# Shaping a minibinder against FliT

The flagellar protein FliT from Erwiniaceae poses a problem of mixed chemistry: along its helices, oily side chains lie beside acidic and basic ones. A binder has to cover this surface without stranding charged groups away from water.

Target sequence: MAIEPHLLMTYQKLLSLSQTMLHLASAGSWDALIETEVDYIGAVERLSQSTQASPISSQALTQLRPVLRNILDNEAQVRVLLQERMNELAGLVTQSNKQKSLNSTYTSMRGNILYPQD

Starting minibinder, 94 residues: DRAERRRRIMRRIVRRARRIVRRLRRRGLGDPRIRRRLIEELARVSRENAGEFIDVYRDRAETLREAEIFILQIQVANGYTDPEILAALARALQ

Here is the predicted structure of the unmutated complex.
């Protein structure tokens, strides 16, 4: 039984967006990550609409499960990177000595963790 | 609404910080006193706005977790109650 083209395209779009989100988070391109998340949520909404109109067969979902696994693994990694970023920013808020705070800020800038590269 | 307001605030803060970074790249290489001053200014901007950045990133992480839950619930609603799917959903709901 062949997978419906719309369903395959929807899963492939989710995968592509999740890979992009992971790449952007890893590169410290946080504002681009936020913009890509908007597209990702839209694709999730489209998946919902597709399954209301045409419920997914058990066979199709079994074939798509590896793609689903990759999508969710990418999402989980993005959440870890967001948590690590929040932890770094919390360190900047703590009242550490001035020199330690300046070094952390500069390092974040070079890694594009706080602010995107131009 | 709330998500849009937070995104707008973040964009404004990012633009301010980008201006400081560009000045640091242009002028900080040739003068250690200018470099130190611009790094201090950037640290101040970061500290002043770190709480808002943390709130934005928390909101994004929560939205992604909610998207994961939603995707898994679609599977279950279509009759896919494999142990792996149910375990993933249980973990995401914790």
């Amino acid at each position: 039984m062949a997978i419906e083209p719309h369903l395959l395209m929807t899963y492939q779009k989710l995968l592509s967006l999740s890979q992009t989100m992971l790449h952007l988070a890893s590169a410290g391109s946080w504002d681009a990550l936020i913009e890509t998340e908007v597209d990702y949520i839209g694709a999730v909404e489209r998946l919902s609409q597709s399954t209301q109109a045409s419920p997914i067969s058990s066979q199709a979902l079994t074939q798509l499960r590896p793609v689903l696994r990759n999508i969710l693994d990418n999402e989980a990694q993005v959440r870890v990177l967001l948590q690590e970023r929040m932890n770094e920013l919390a360190g900047l808020v703590t009242q550490s000595n001035k020199q330690k705070s300046l070094n952390s800020t500069y390092t974040s800038m070079r890694g594009n963790i706080l602010y995107p590269q131009d | 609404d709330r998500a849009e307001r937070r995104r707008r605030i973040m964009r404004r803060i990012v633009r301010r910080a980008r201006r400081i970074v560009r000045r640091l790249r242009r002028r900080g290489l040739g003068d250690p006193r200018i470099r130190r001053r611009l790094i201090e200014e950037l640290a101040r901007v970061s500290r002043e706005n770190a709480g808002e950045f943390i709130d934005v990133y928390r909101d994004r992480a929560e939205t992604l977790r909610e998207a994961e839950i939603f995707i898994l619930q679609i599977q279950v609603a279509n009759g896919y109650t494999d142990p792996e799917i149910l375990a993933a959903l249980a973990r995401a709901l914790q």

The structures and outcomes described here are predictions from a model, and none has been checked by experiment. Each candidate carries edits to the binder and is compared with the parent, the best design so far.

## The long second helix

Could L42V+A61F weaken the predicted interaction with the target?

Result: Yes, it likely weakens it greatly. In the parent's second helix, Leu42 rests against target Met109 and Ala61 against target Leu82. The candidate has no reliable pose, so contacts cannot show whether the shorter valine or the bulky ring is responsible.

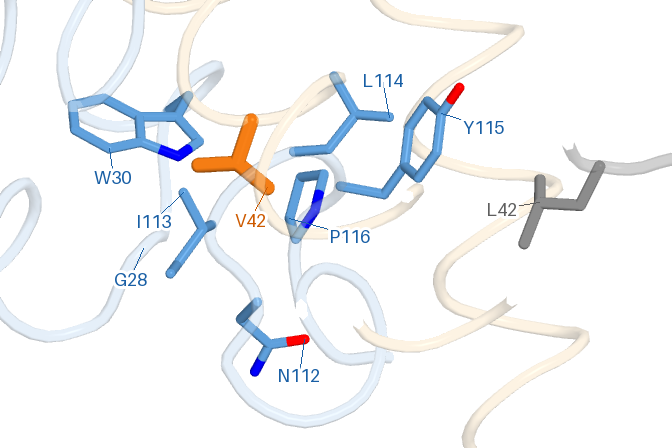
L42V with the candidate laid onto the parent's pose, showing the old side chain in gray, the new in orange, and target residues including Trp30, Asn112 and Ile113 in blue. Dashes in these pictures mark polar contacts in a single prediction; some don't hold up in repeat predictions, and the text doesn't count them.

Does E40Q+Q75V reduce how well the binder is expected to hold the target?

Result: Yes, the predicted hold is reduced. The parent's Glu40 lies against target Leu102, while its Gln75 hydrogen-bonds to target Tyr11 and touches Leu68. Valine's side chain cannot form that bond, a plausible cost, though the candidate's placement is too uncertain to confirm it.

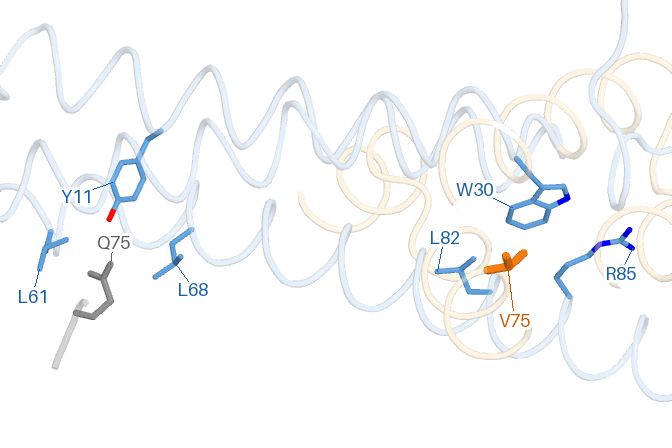
Q75V laid onto the parent's pose, with target Tyr11, Leu61 and Leu68.

How does R60V rate: helps, hurts, or neutral?

Result: It helps predicted binding greatly, and this candidate becomes the parent. Binder Arg60 touches target Ile34, Glu37 and Leu82, forming a salt bridge with Glu37. Valine stays against Glu37 and Leu82, while binder Arg6 takes over the bridge. Binder Thr63 trades its packing for a hydrogen bond to target Glu37, and binder Val56 reaches target Ile34. A compact nonpolar residue seems to suit this partly oily spot, leaving the acid to other partners.

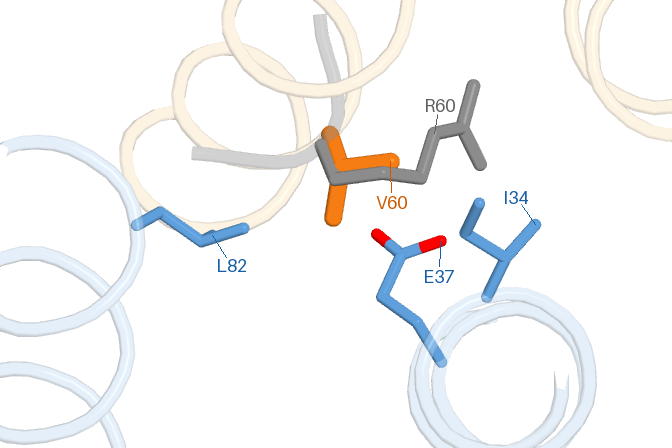
R60V with target Ile34, Glu37 and Leu82.

Does A50Y reduce the binder's predicted affinity?

Result: Yes, the model has it falling. Binder Ala50 only grazes target Leu89 and Val93, whereas tyrosine lies against both and adds Leu92. The contacts do not explain the loss, but they show that more packing need not make a better design.

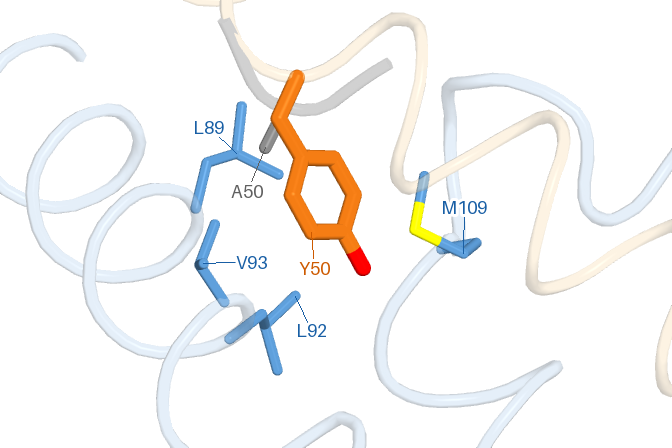
A50Y with target Leu89, Leu92 and Val93.

## The second helix and its flanks

Is the R6A+A17Q candidate expected to bind less or more avidly than the parent?

Result: Much less avidly, in the prediction. In the first helix, Ala6 still touches target Ile34 but loses arginine's salt bridge to Glu37; Gln17, like the alanine it replaces, meets target Ile113. The pose shifts, and binder Thr63 also loses its bond to target Glu37. Depriving that acid of partners may be costly, though neither edit is tested alone.

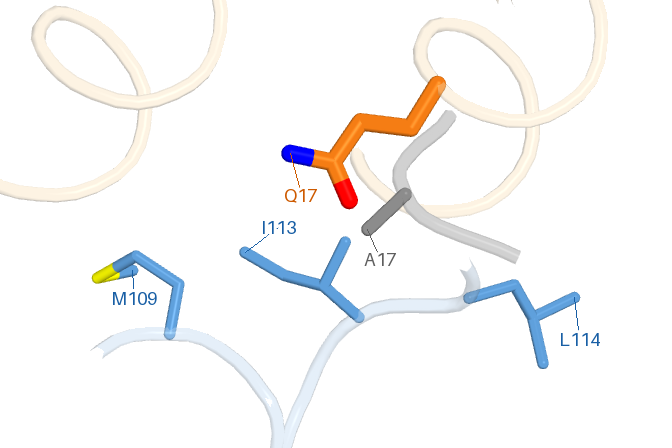
A17Q with target Met109, Ile113 and Leu114.

Does Q75A+D82L raise predicted binding?

Result: It doesn't; modelled binding drops sharply. Binder Ala75 loses the hydrogen bond to target Tyr11 and hardly reaches Leu68. In the following loop, binder Leu82 gives up aspartate's salt bridge to target Arg65 and finds no lasting contact. Either lost polar pairing could account for the drop.

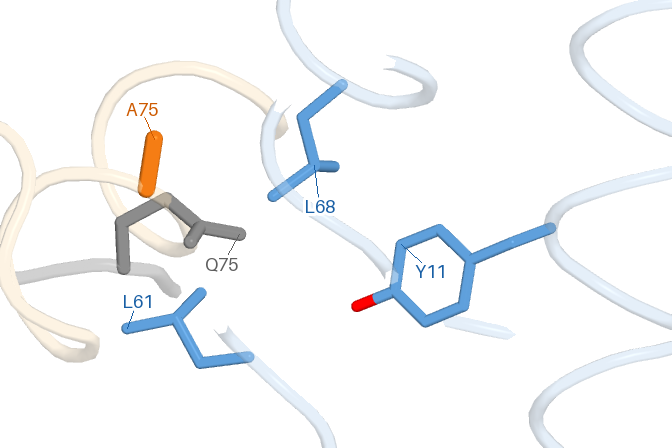
Q75A with target Tyr11, Leu61 and Leu68.

Could Y57L+F70R weaken the modelled interaction?

Result: Unlikely; it is predicted to strengthen it, and both edits are carried forward. In the second helix, Leu57 keeps tyrosine's contacts with target Trp30, Leu82, Arg85 and Met86, giving up Leu89. Binder Arg70 stays against target Val44 and hydrogen-bonds to Ser48, which phenylalanine only touches. Binder Phe53 also reaches target Trp30. The gain may reflect repacking, the new bond, or both.

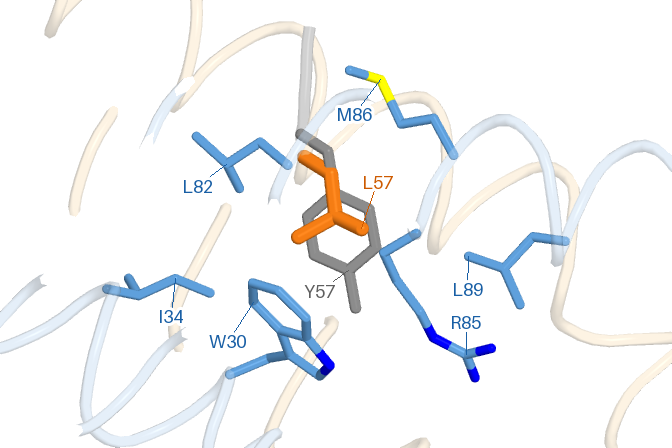
Y57L with target Trp30, Leu82, Arg85, Met86 and Leu89.

Does R11M+R35K loosen the binder's predicted hold?

Result: No, the computed hold is about the same, and the parent stays. Arg11 in the first helix merely brushes target Glu35, as Arg35 in the second does target Asn103. Neither replacement keeps a steady contact, suggesting that both positions are peripheral. A new salt bridge from binder Arg70 to target Glu45 brings no net benefit.

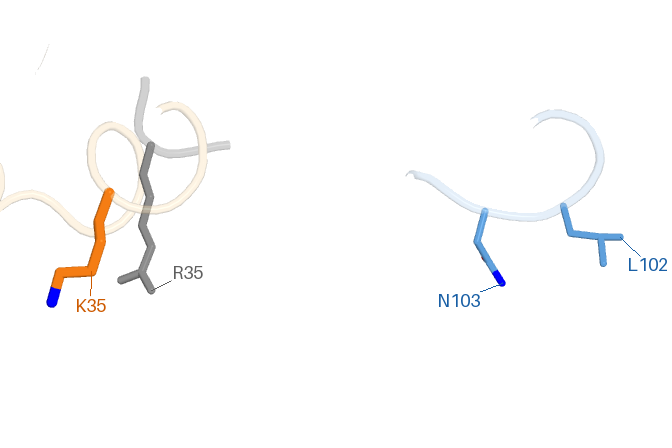
R35K with target Leu102 and Asn103.

Is I39L+T63E helpful, harmful, or neutral?

Result: Neutral in the model, so neither edit is kept. Binder Ile39 sits against target Leu102 and Thr105, while leucine only skims Asn103. Binder Glu63 replaces threonine's hydrogen bond to target Glu37 with contact between like charges. Both changes look unfavorable, but new packing elsewhere, including binder Ala67 against target Val44, may compensate.

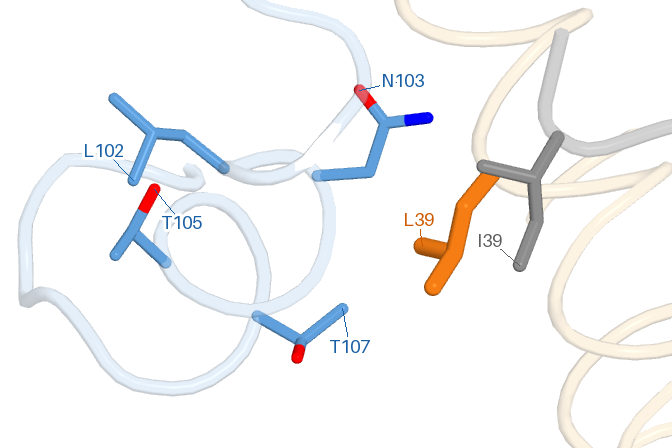
I39L with target Leu102, Asn103 and Thr105.

## The binder's loop and outer helices

Does I39V+Y80D reduce the computed affinity?

Result: Yes, predicted affinity falls steeply. The parent's Ile39 meets target Leu102 and Thr105, and its loop residue Tyr80 covers target Leu61, Arg65 and Leu68. Both edits remove packing surface, but the model cannot place this candidate reliably, and this pair alone does not separate their effects.

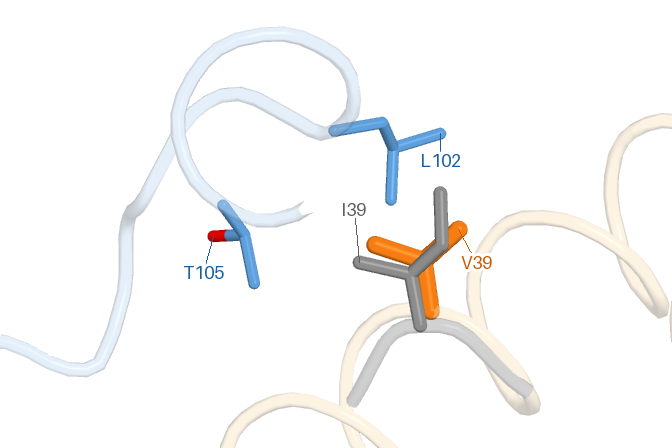
I39V laid onto the parent's pose, with target Leu102 and Thr105.

With Y80D alone, is the binder expected to bind less or more avidly?

Result: Far less avidly, by prediction. Binder Asp80 makes no lasting target contact, and the binder adopts a different pose. A short, charged side chain is probably a poor substitute for a ring spread over target Leu61, Arg65 and Leu68. This edit could by itself explain the previous candidate's loss.

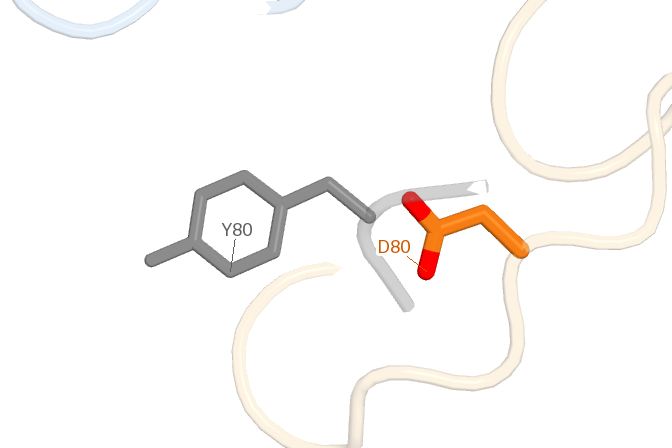
Y80D with the parent laid onto the new pose, and no target residue near enough to draw.

Does V14F+E84D raise modelled binding?

Result: It does, in the prediction, and this candidate becomes the parent. In the first helix, Val14 touches only target Asp31, while phenylalanine also reaches Trp30 and Asn112. In the third helix, Asp84 forms a salt bridge with target Arg69, which Glu84 makes in the starting design but not in the parent. Broader packing and the restored charge pair may both contribute.

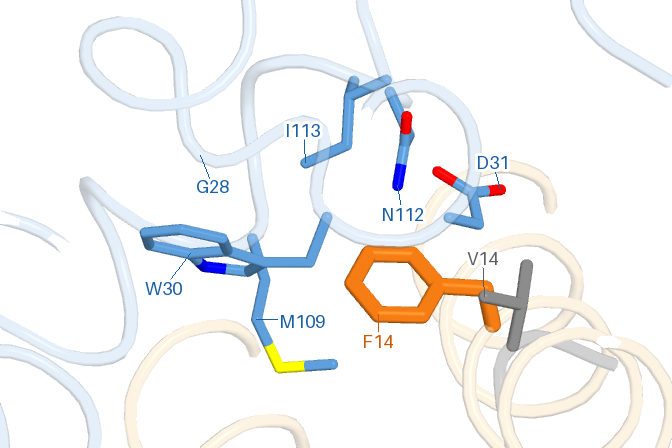
V14F with target Trp30, Asp31 and Asn112.

## The central face and target Trp30

Could R58P+L64F weaken the computed interaction?

Result: Yes, it is predicted to weaken it greatly. Binder Pro58 sits against target Met86, which arginine only grazes, but proline tends to disrupt helices. Binder Phe64 retains leucine's contacts with target Met21, Glu37, Tyr40, Glu75 and Val78, yet loses Arg79. Nearby, binder Ile54 leaves target Met86. Strain in the second helix or crowding by the ring could be responsible.

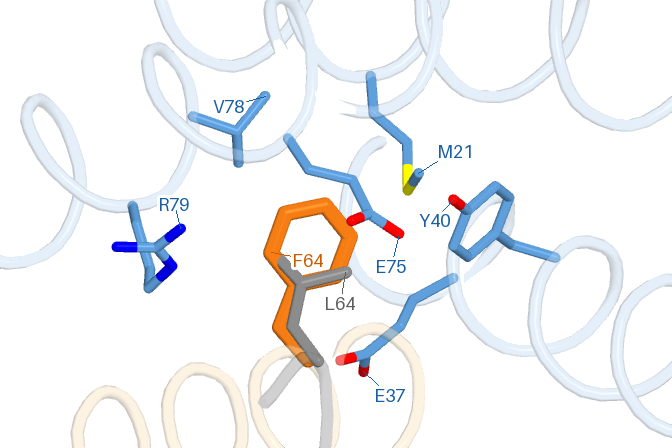
L64F with target Met21, Glu37, Tyr40, Glu75, Val78 and Arg79.

Does L57M+A61Y reduce the binder's expected hold?

Result: Yes, the modelled hold is weaker. Binder Met57 keeps leucine's partners, and Tyr61 presses against target Arg79, Leu82 and Met86, where alanine makes little contact. Meanwhile, binder Met10 and Phe14 leave target Trp30. A ring at binder position 61 may disturb the fit, consistent with the candidate carrying A61F, though neither ring is tested alone.

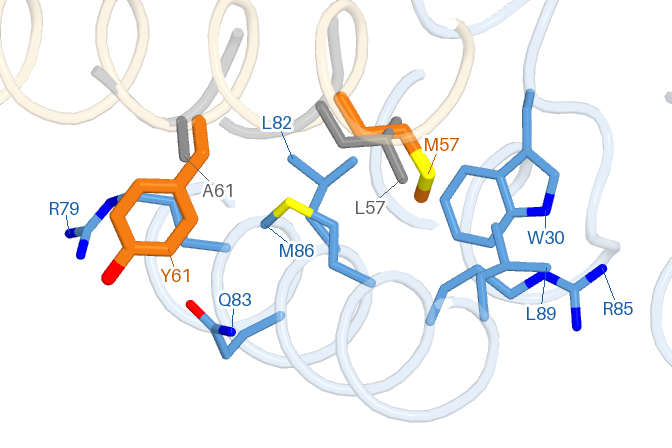
L57M+A61Y with target Trp30, Arg79, Leu82, Arg85 and Met86.

How does R6K+L38A rate: helps, hurts, or neutral?

Result: It hurts predicted binding. Binder Lys6 preserves the salt bridge to target Glu37 and adds contact with Ile34, whereas Ala38 in the second helix loses leucine's contact with target Tyr106. Binder Met10 and Phe14 again leave target Trp30. Lost packing seems the likelier cause, but the edits are not separated.

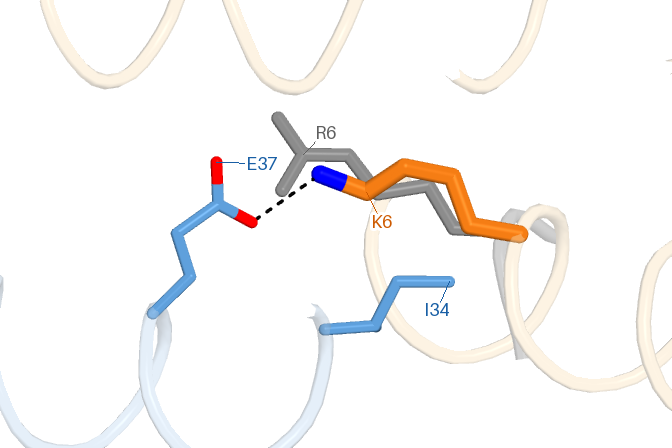
R6K with target Ile34 and Glu37.

Does M10K reduce the predicted affinity?

Result: Yes, computed affinity drops greatly. Met10 in the first helix nestles against target Trp30, Asp31 and Ile34. Lysine forms salt bridges with target Asp31 and Glu35 but abandons Trp30 and Ile34, and binder Phe14 loses Trp30 too. The new charge pairs apparently cannot replace nonpolar packing here.

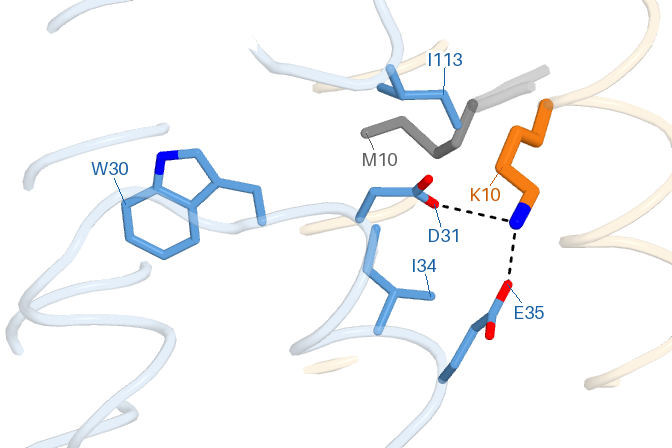
M10K with target Trp30, Asp31, Ile34 and Glu35.

Is the L57A+E68D candidate expected to bind less or more avidly than the parent?

Result: Less avidly, the model predicts. Binder Ala57 keeps target Met86 but loses Trp30, Leu82 and Arg85. Binder Asp68 retains the salt bridge to target Arg79, touches Leu72 and no longer lies close to the like-charged Glu75. That change looks benign, so the space left by alanine is the likelier cost, along with binder Met10 and Phe14 leaving target Trp30.

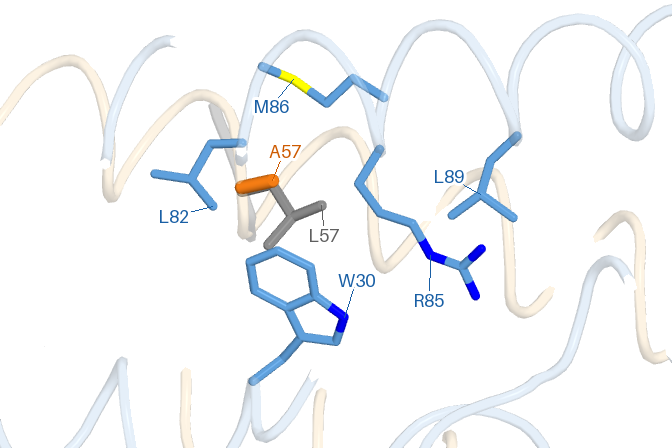
L57A with target Trp30, Leu82, Arg85 and Met86.

## The whole interface

The best design carries V14F+Y57L+R60V+F70R+E84D. It is predicted to bind far better than the start, with a confidently modelled interface.

Final sequence: DRAERRRRIMRRIFRRARRIVRRLRRRGLGDPRIRRRLIEELARVSRENAGEFIDVLRDVAETLREAEIRILQIQVANGYTDPDILAALARALQ

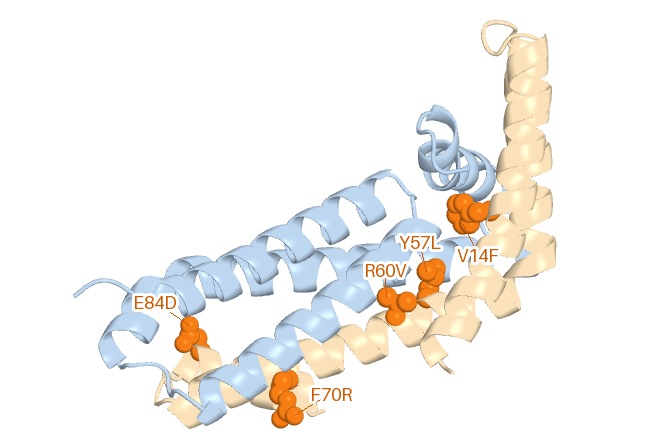
The final complex, with the target pale blue, the binder pale orange, and side chains that differ from the start as orange spheres.

What does this target want from a binder?

The predictions favor a nonpolar center. Binder Met10, Phe14, Phe53 and Leu57 gather around target Trp30, a compact Val60 lies between target Ile34 and Leu82, and binder Leu64 meets target Met21, Tyr40 and Val78. Farther out, binder Leu38 touches target Tyr106, and the ring of binder Tyr80 covers target Leu61 and Leu68.

The favored designs also keep matched polar partners: binder Arg6 and Thr63 for target Glu37, binder Gln75 for target Tyr11, and binder Asp82 and Asp84 for target Arg65 and Arg69. Their individual worth is less certain, because these positions are edited only in pairs.

The single edits argue against lysine at binder position 10, tyrosine at 50, arginine at 60 and aspartate at 80. More tentatively, the paired edits discourage alanine at 57, proline at 58, rings at 61 or 64, and small nonpolar residues at 75. Overall, the predictions favor snug packing, with salt bridges placed where they do not displace it.